# A nanobody against a DUF402 protein

The target is a DUF402 domain-containing protein from Bacillales, possibly a single domain of a longer chain. Its site lies mostly on beta strands, where hydrophobic side chains sit among charged ones, and extends into nearby loops.

Target sequence: MLKRKYGSRYDWKRILKRSYVERYIVSPEFEGYVTLFRMHTVSAPLHKTYEGKSVCIADEGFSWMQHFPTGKRYSVTTVFNGDNEIVQWYIDICSENGYCETNGPWMDDMFLDLIVLPTENSGE

Starting nanobody (VHH): QVQLQESGGGLVQAGGSLRLSCAASGSISSLDLMTWYRQAPGKQREWVATMFFEDLIFYASSVEGRFTLSRDNAKNTVYLQMNSLKPEDTAVYYCNLYRGITSYWGQGTQVTVSS

In silico complex, binder last:
């Protein structure tokens, strides 16, 4: 019923050239896969509008880092711009997440997500 | 709640070296994102380097090959080794840590590179 999304986004045609890394992390706070890819060449930038603000979420030099917590029904994507600043987190609700030998970590997206934008915390 | 303290800044001649330190008040997790930024007077903050997973480091093109980011988990400290310094490296250098969605900043350390 739902679309399976991979941390690599290997079939995302917008990204023409990328580098990709995955790690399996075990720590007291988290166990699961973490993926990171960097967009070297894209066909066009991607913008999303949230509460009247336009946020670029994909363009050359951007990176997406995605956490796949083992046994949980959510996944978190952190978006870094070309200056490696975080521009958003989005949390996908999924029916499950897993691992594919060919394409790496994945989650079955339920089309429900939460968007968190960074807040300034200097001196606050 | 994490407090960050930068140190190691100063005045140095072009071509020289400095090592900046960022000491954290507690343990630094492999999931924490450790970043250095810098800001010269009248300019916007510029990204310098970020460490992912304790072992994957991205550098800004302006510093790649001259700066090295490293960490010492036993001392809860991240280091920025700055070599072959140029006058355009003059700035206040800030250490930043992201833990989850929470960002922590140090107060900054001044680096001045003279001709």
């Amino acid at each position: 019923m739902l679309k399976r999304k991979y941390g690599s986004r290997y079939d995302w045609k917008r990204i023409l050239k990328r580098s990709y890394v995955e790690r399996y992390i075990v720590s007291p706070e988290f166990e699961g896969y973490v993926t990171l890819f960097r967009m070297h060449t894209v066909s066009a930038p991607l913008h999303k509008t949230y509460e009247g603000k336009s946020v670029c979420i994909a363009d050359e030099g951007f990176s997406w880092m995605q956490h796949f917590p083992t046994g949980k029904r959510y996944s978190v994507t952190t978006v870094f711009n070309g200056d490696n600043e975080i521009v958003q987190w989005y949390i996908d609700i999924c029916s499950e997440n897993g691992y594919c030998e060919t394409n790496g970590p994945w989650m079955d997206d339920m089309f429900l997500d939460l968007i968190v934008l960074p807040t300034e915390n200097s001196g606050e | 709640q994490v407090q960050l303290q930068e140190s190691g800044g100063g005045l140095v001649q072009a071509g020289g070296s400095l090592r900046l330190s960022c000491a954290a008040s507690g343990s630094i997790s492999s999931l924490d994102l450790m970043t250095w930024y810098r800001q010269a007077p009248g300019k916007q903050r510029e990204w310098v380097a970020t460490m992912f997973f304790e072992d994957l480091i991205f550098y800004a093109s302006s510093v790649e090959g001259r700066f090295t980011l490293s960490r010492d988990n036993a001392k809860n400290t991240v280091y920025l080794q700055m070599n072959s310094l140029k006058p355009e490296d003059t700035a206040v250098y800030y250490c930043n840590l992201y833990r989850g969605i929470t960002s922590y900043w140090g107060q900054g350390t001044q680096v001045t590179v003279s001709s």

Numbering is sequential along each chain, with no antibody scheme applied. All structures and binding effects here are computed with a model, not measured.

At the start, the binder's CDR1 and CDR2 cover the strands, CDR3 reaches the target's Ile86 and Trp89, and framework residue Trp47 meets the loop carrying the target's Asp83 and Asn84. Each design changes the running best, initially this starting sequence, and is compared with it.

## Around the target's Trp89 and Phe80

The predicted outcome of I101F for engagement of the target is an improvement. In CDR3, Ile101 touches the target's Trp89 and Val116, while Phe101 keeps only Trp89. A flat aromatic ring may suit the tryptophan better than a branched aliphatic chain does. The change is carried forward.

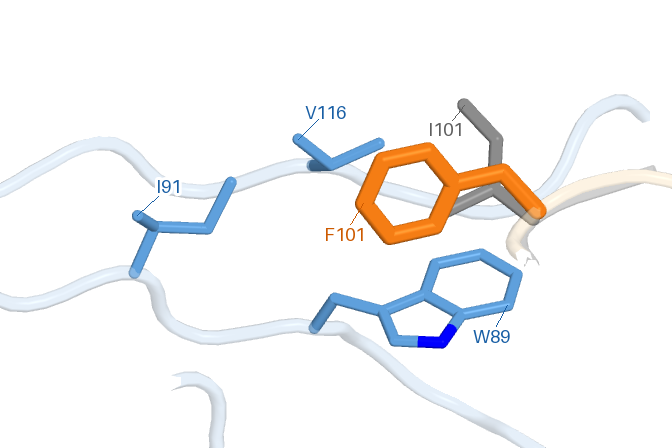
I101F near the target's Trp89, Ile91 and Val116, with the old side chain gray, the new one orange and target residues blue. Throughout, dashed lines are the polar contacts of just the one model drawn; the discussion ignores those that don't recur across predictions.

For L33M/D55S, modelled binding shows a large loss relative to the running best. In CDR1, Leu33 lies against the target's Met65 and Phe80, but methionine retains only Phe80. In CDR2, serine gives up Asp55's salt bridge with the target's Arg23. The binder's Phe52 and Tyr98 also lose contacts, although new hydrogen bonds appear elsewhere. Either change could be responsible.

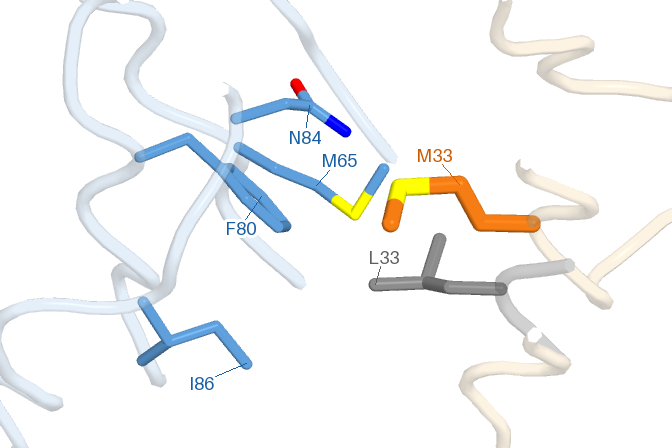
L33M near the target's Met65, Phe80, Asn84 and Ile86.

The expected effect of Y98R/F101L on affinity is detrimental. Arginine at CDR3 position 98 keeps the target's Ile86 but loses Trp89, while Leu101 still touches Trp89. The pair removes both aromatic rings facing that tryptophan, a plausible cost that cannot be divided between the changes.

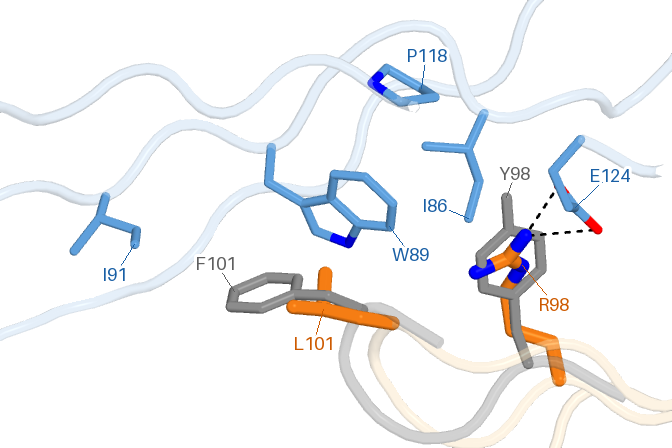
Y98R/F101L near the target's Ile86, Trp89 and Ile91.

## CDR2 beside the target's Leu36 and Arg38

Once F58Y is introduced, the predicted interaction with the target strengthens. Both rings at this CDR2 position rest against the target's Leu36 and Arg38, so the contacts do not explain the gain. Tyrosine's hydroxyl may suit the polar surroundings of the arginine. Tyr58 joins Phe101 in the running best.

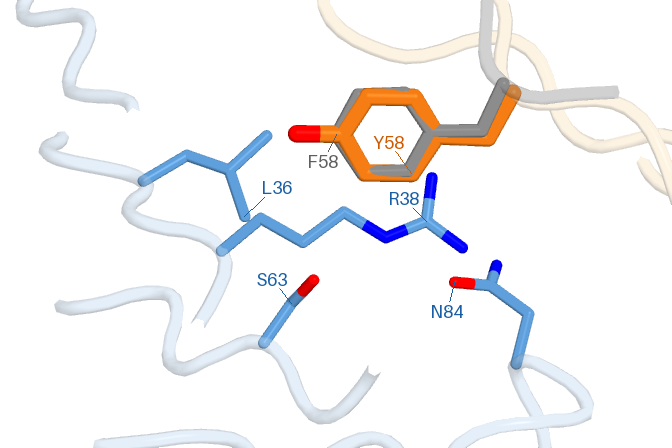
F58Y near the target's Leu36, Arg38, Ser63 and Asn84.

Calculations indicate that Y58S/F101Y strongly disfavors complex formation. Ser58 loses the target's Leu36 and only grazes Arg38, and the binder's Phe53 also leaves Leu36. Tyr101 keeps the target's Trp89 and adds Val116, while CDR1 gains contacts with the target's Glu29. Uncovering Leu36 is a likely cost, though the pair does not isolate it.

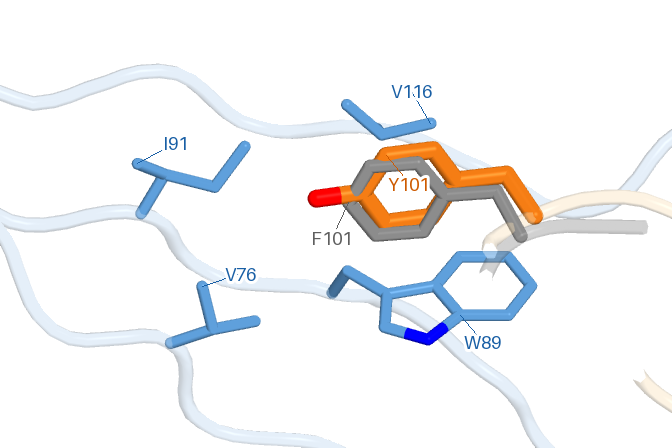
F101Y near the target's Val76, Trp89, Ile91 and Val116.

For engagement of the target, the computed outcome of L56W is a loss. Leu56 in CDR2 touches the target's Val21, and tryptophan extends this to Ser19, Tyr20 and Leu36. However, the binder's Phe53 loses Leu36, which suggests that the bulky ring displaces a useful neighbor. Touching more residues need not mean a better fit.

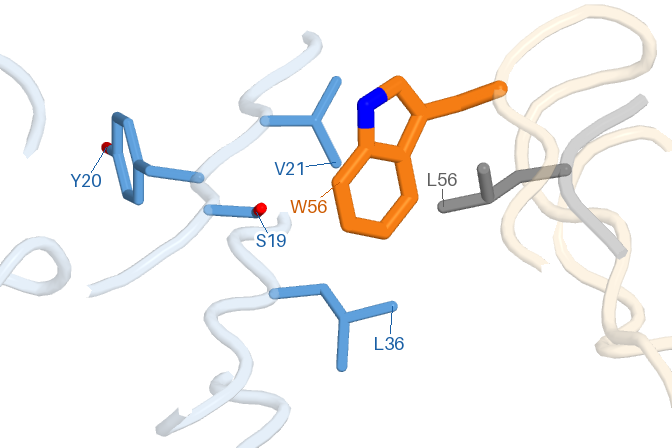
L56W near the target's Ser19, Tyr20, Val21 and Leu36.

With T50V/Y58F, predicted binding falls below that of the running best. Valine resembles CDR2's Thr50 in shape and stays against the target's Asn84, but has no hydroxyl to keep the hydrogen bond. Phe58 keeps the target's Arg38 and trades Leu36 for Ser19 and His40, with other contacts shifting too. Since Phe58 has already fared worse than tyrosine, the loss cannot be pinned on Val50.

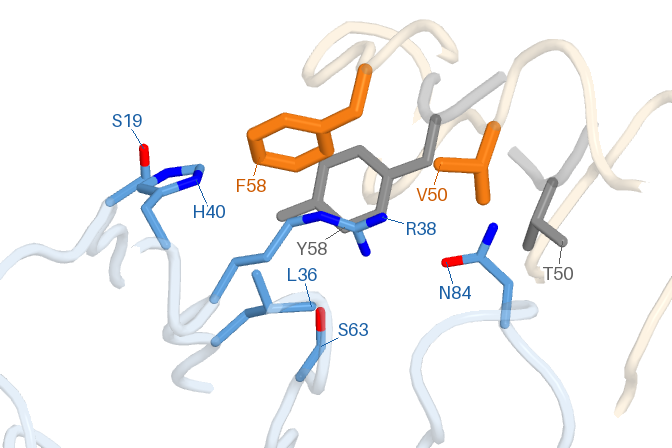
T50V/Y58F near the target's Leu36, Arg38, His40 and Asn84.

## The target's Ile86 and Val21

Y98K is expected to have essentially no effect on affinity. Lysine keeps the target's Ile86, presumably through the hydrocarbon part of its side chain, and gives up Trp89. Tyr98's contact with that tryptophan therefore looks dispensable while the binder has Phe101. The running best keeps Tyr98.

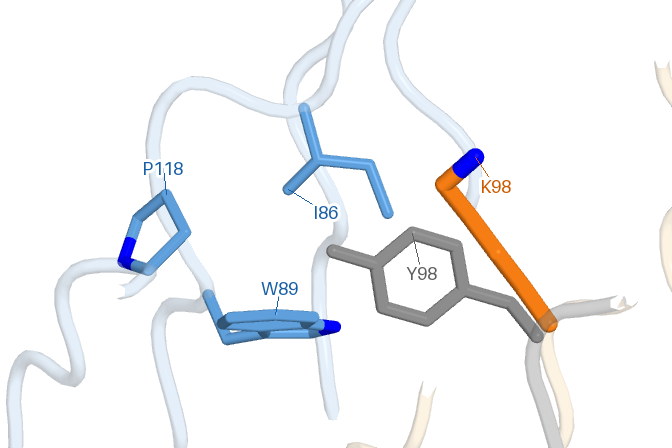
Y98K near the target's Ile86, Trp89 and Pro118.

Once L56V/Y98K is introduced, the modelled interaction grows stronger. Lys98 again touches the target's Ile86 without Trp89. Val56 holds the target's Val21 as leucine does, and the binder's Phe53 now reaches Val21 too, perhaps because the shorter neighbor leaves room. As Y98K alone is neutral, valine is the likelier source of the gain. Both changes are carried forward.

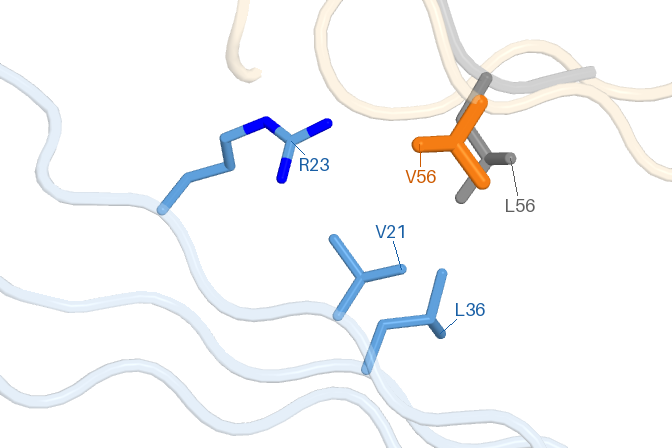
L56V near the target's Val21, Arg23 and Leu36.

Calculations find the reversal K98Y about neutral toward complex formation. Tyrosine keeps the target's Ile86 and recovers Trp89 without evident benefit. This design retains Val56 and holds its ground without lysine, which supports crediting the preceding gain to L56V. Lys98 stays in the running best.

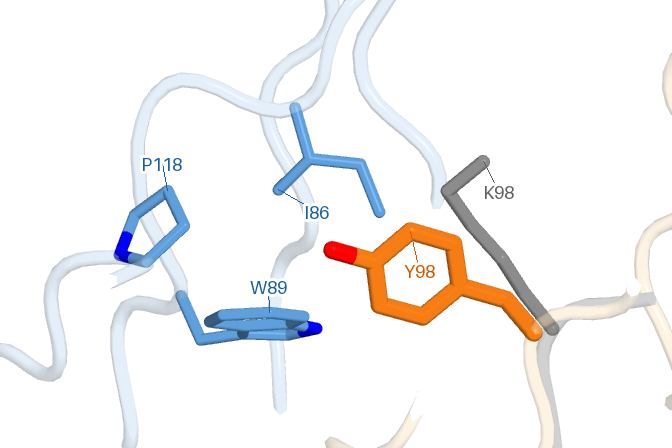
K98Y near the target's Ile86, Trp89 and Pro118.

## CDR1 and CDR2 across the strands

The outcome predicted for S30A/F52L is a large loss of engagement. CDR1 position 30 only brushes the target's Ile25, as serine or alanine. Phe52 in CDR2 spans the target's Leu36, Met65 and Phe80, whereas leucine misses Phe80, and the binder's Phe53 loses Leu36 as well. A poorly filled hydrophobic center is the natural inference, although neither change is tested alone.

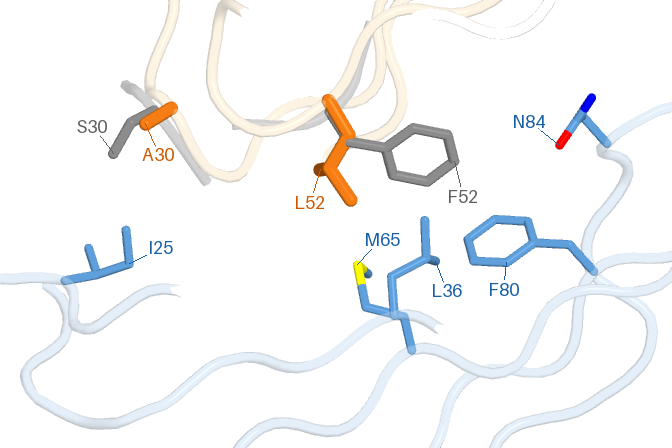
S30A/F52L near the target's Ile25, Leu36, Met65 and Phe80.

For Y58S on its own, computed binding shows a loss against the running best. Serine forms a hydrogen bond with the target's Arg38 but gives up the ring's packing against Arg38 and Leu36. A hydroxyl alone appears insufficient here. Tyrosine, which fares better than both serine and phenylalanine, supplies ring and hydroxyl together.

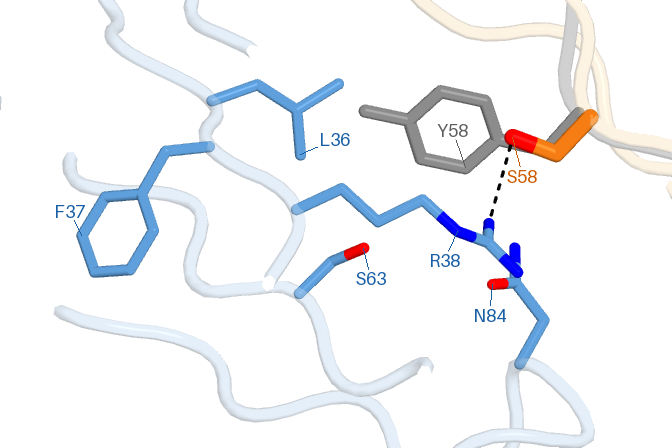
Y58S near the target's Leu36, Arg38 and Ser63.

The predicted effect of V56A on affinity is strongly detrimental. Valine sits against the target's Val21, which alanine's single methyl group hardly reaches. Position 56 thus seems to have a narrow size preference: alanine leaves a gap, while leucine and tryptophan may crowd the binder's Phe53.

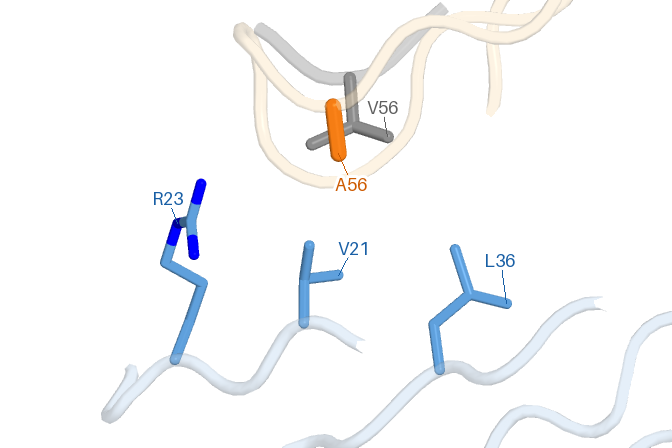
V56A near the target's Val21, Arg23 and Leu36.

With L31N/F53W in place, the modelled interaction weakens. In CDR1, Asn31 exchanges leucine's packing against the target's Ile25 and Phe30 for a hydrogen bond to His67. In CDR2, Trp53 keeps phenylalanine's partners, the target's Val21, Arg23, Val34 and Leu36, and adds Ile25. The cost may come from lost hydrophobic cover, an oversized ring, or both.

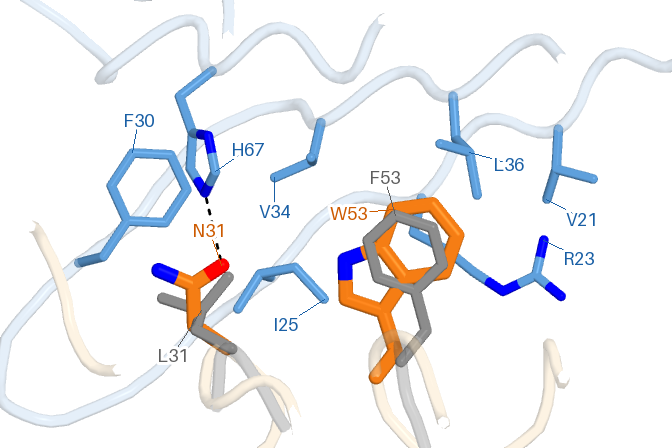
L31N/F53W near the target's Arg23, Ile25, Phe30, Val34 and His67.

Calculations indicate that D55W disfavors complex formation. Tryptophan lies against the target's Val21 and Arg23 but cannot form aspartate's salt bridge. The binder's Phe53 loses those same two residues and takes up the target's Met65, which the binder's Phe52 releases. Both the missing charge and this rearrangement may contribute.

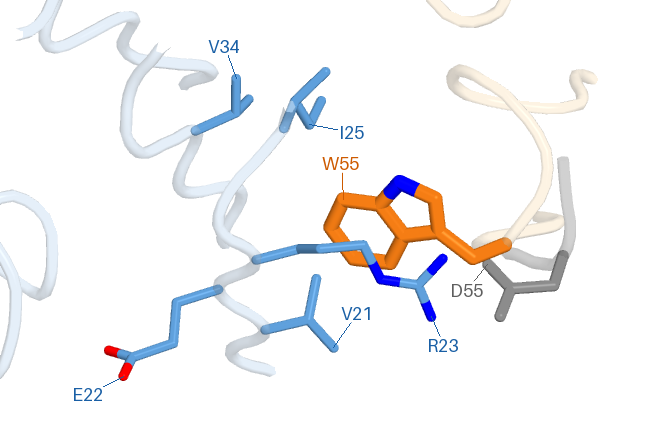
D55W near the target's Val21, Arg23 and Ile25.

For Y59M, the predicted outcome is essentially no change in engagement. Either side chain at this CDR2 position makes only glancing contact with the target's Arg38, so there is probably little to gain or lose. The running best keeps Tyr59.

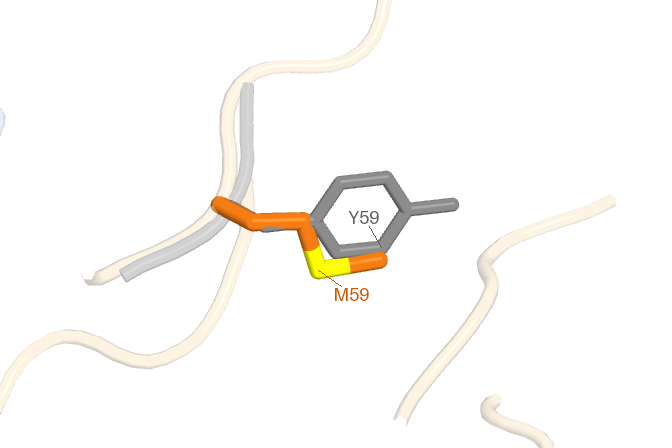
Y59M, with no target residue close enough to be drawn.

## The whole interface

The best design overall carries L56V/F58Y/Y98K/I101F. Its predicted binding is far better than that of the starting nanobody, and its interface is modelled with confidence.

Final sequence: QVQLQESGGGLVQAGGSLRLSCAASGSISSLDLMTWYRQAPGKQREWVATMFFEDVIYYASSVEGRFTLSRDNAKNTVYLQMNSLKPEDTAVYYCNLKRGFTSYWGQGTQVTVSS

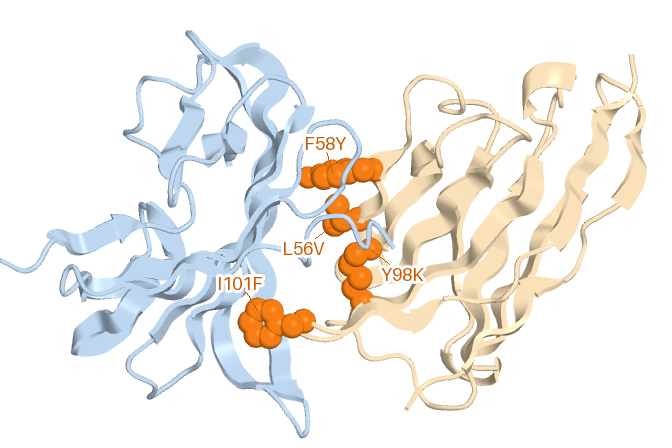
The final complex, with the target pale blue, the binder pale orange and the side chains that differ from the start as orange spheres.

The predictions favor a binder that covers the target's hydrophobic strand residues with closely fitted side chains. Single changes support Phe101 against the target's Trp89, Tyr58 across its Leu36 and Arg38, and a compact Val56 on its Val21. They also favor Asp55 over tryptophan opposite the target's Arg23, consistent with a need for negative charge there.

The binder's Leu31, Leu33, Phe52 and Phe53 cover the hydrophobic stretch from the target's Ile25 and Phe30 to its Met65 and Phe80, and Thr50 hydrogen-bonds to its Asn84. Keeping these is the cautious choice, although each is tested only in a paired change. Binder position 98 accepts tyrosine or lysine, and position 59 tyrosine or methionine.

The predictions argue against tryptophan at binder positions 55 and 56, against shrinking 56 to alanine, and against trading the ring at 58 for a small polar side chain, even one that gains a hydrogen bond.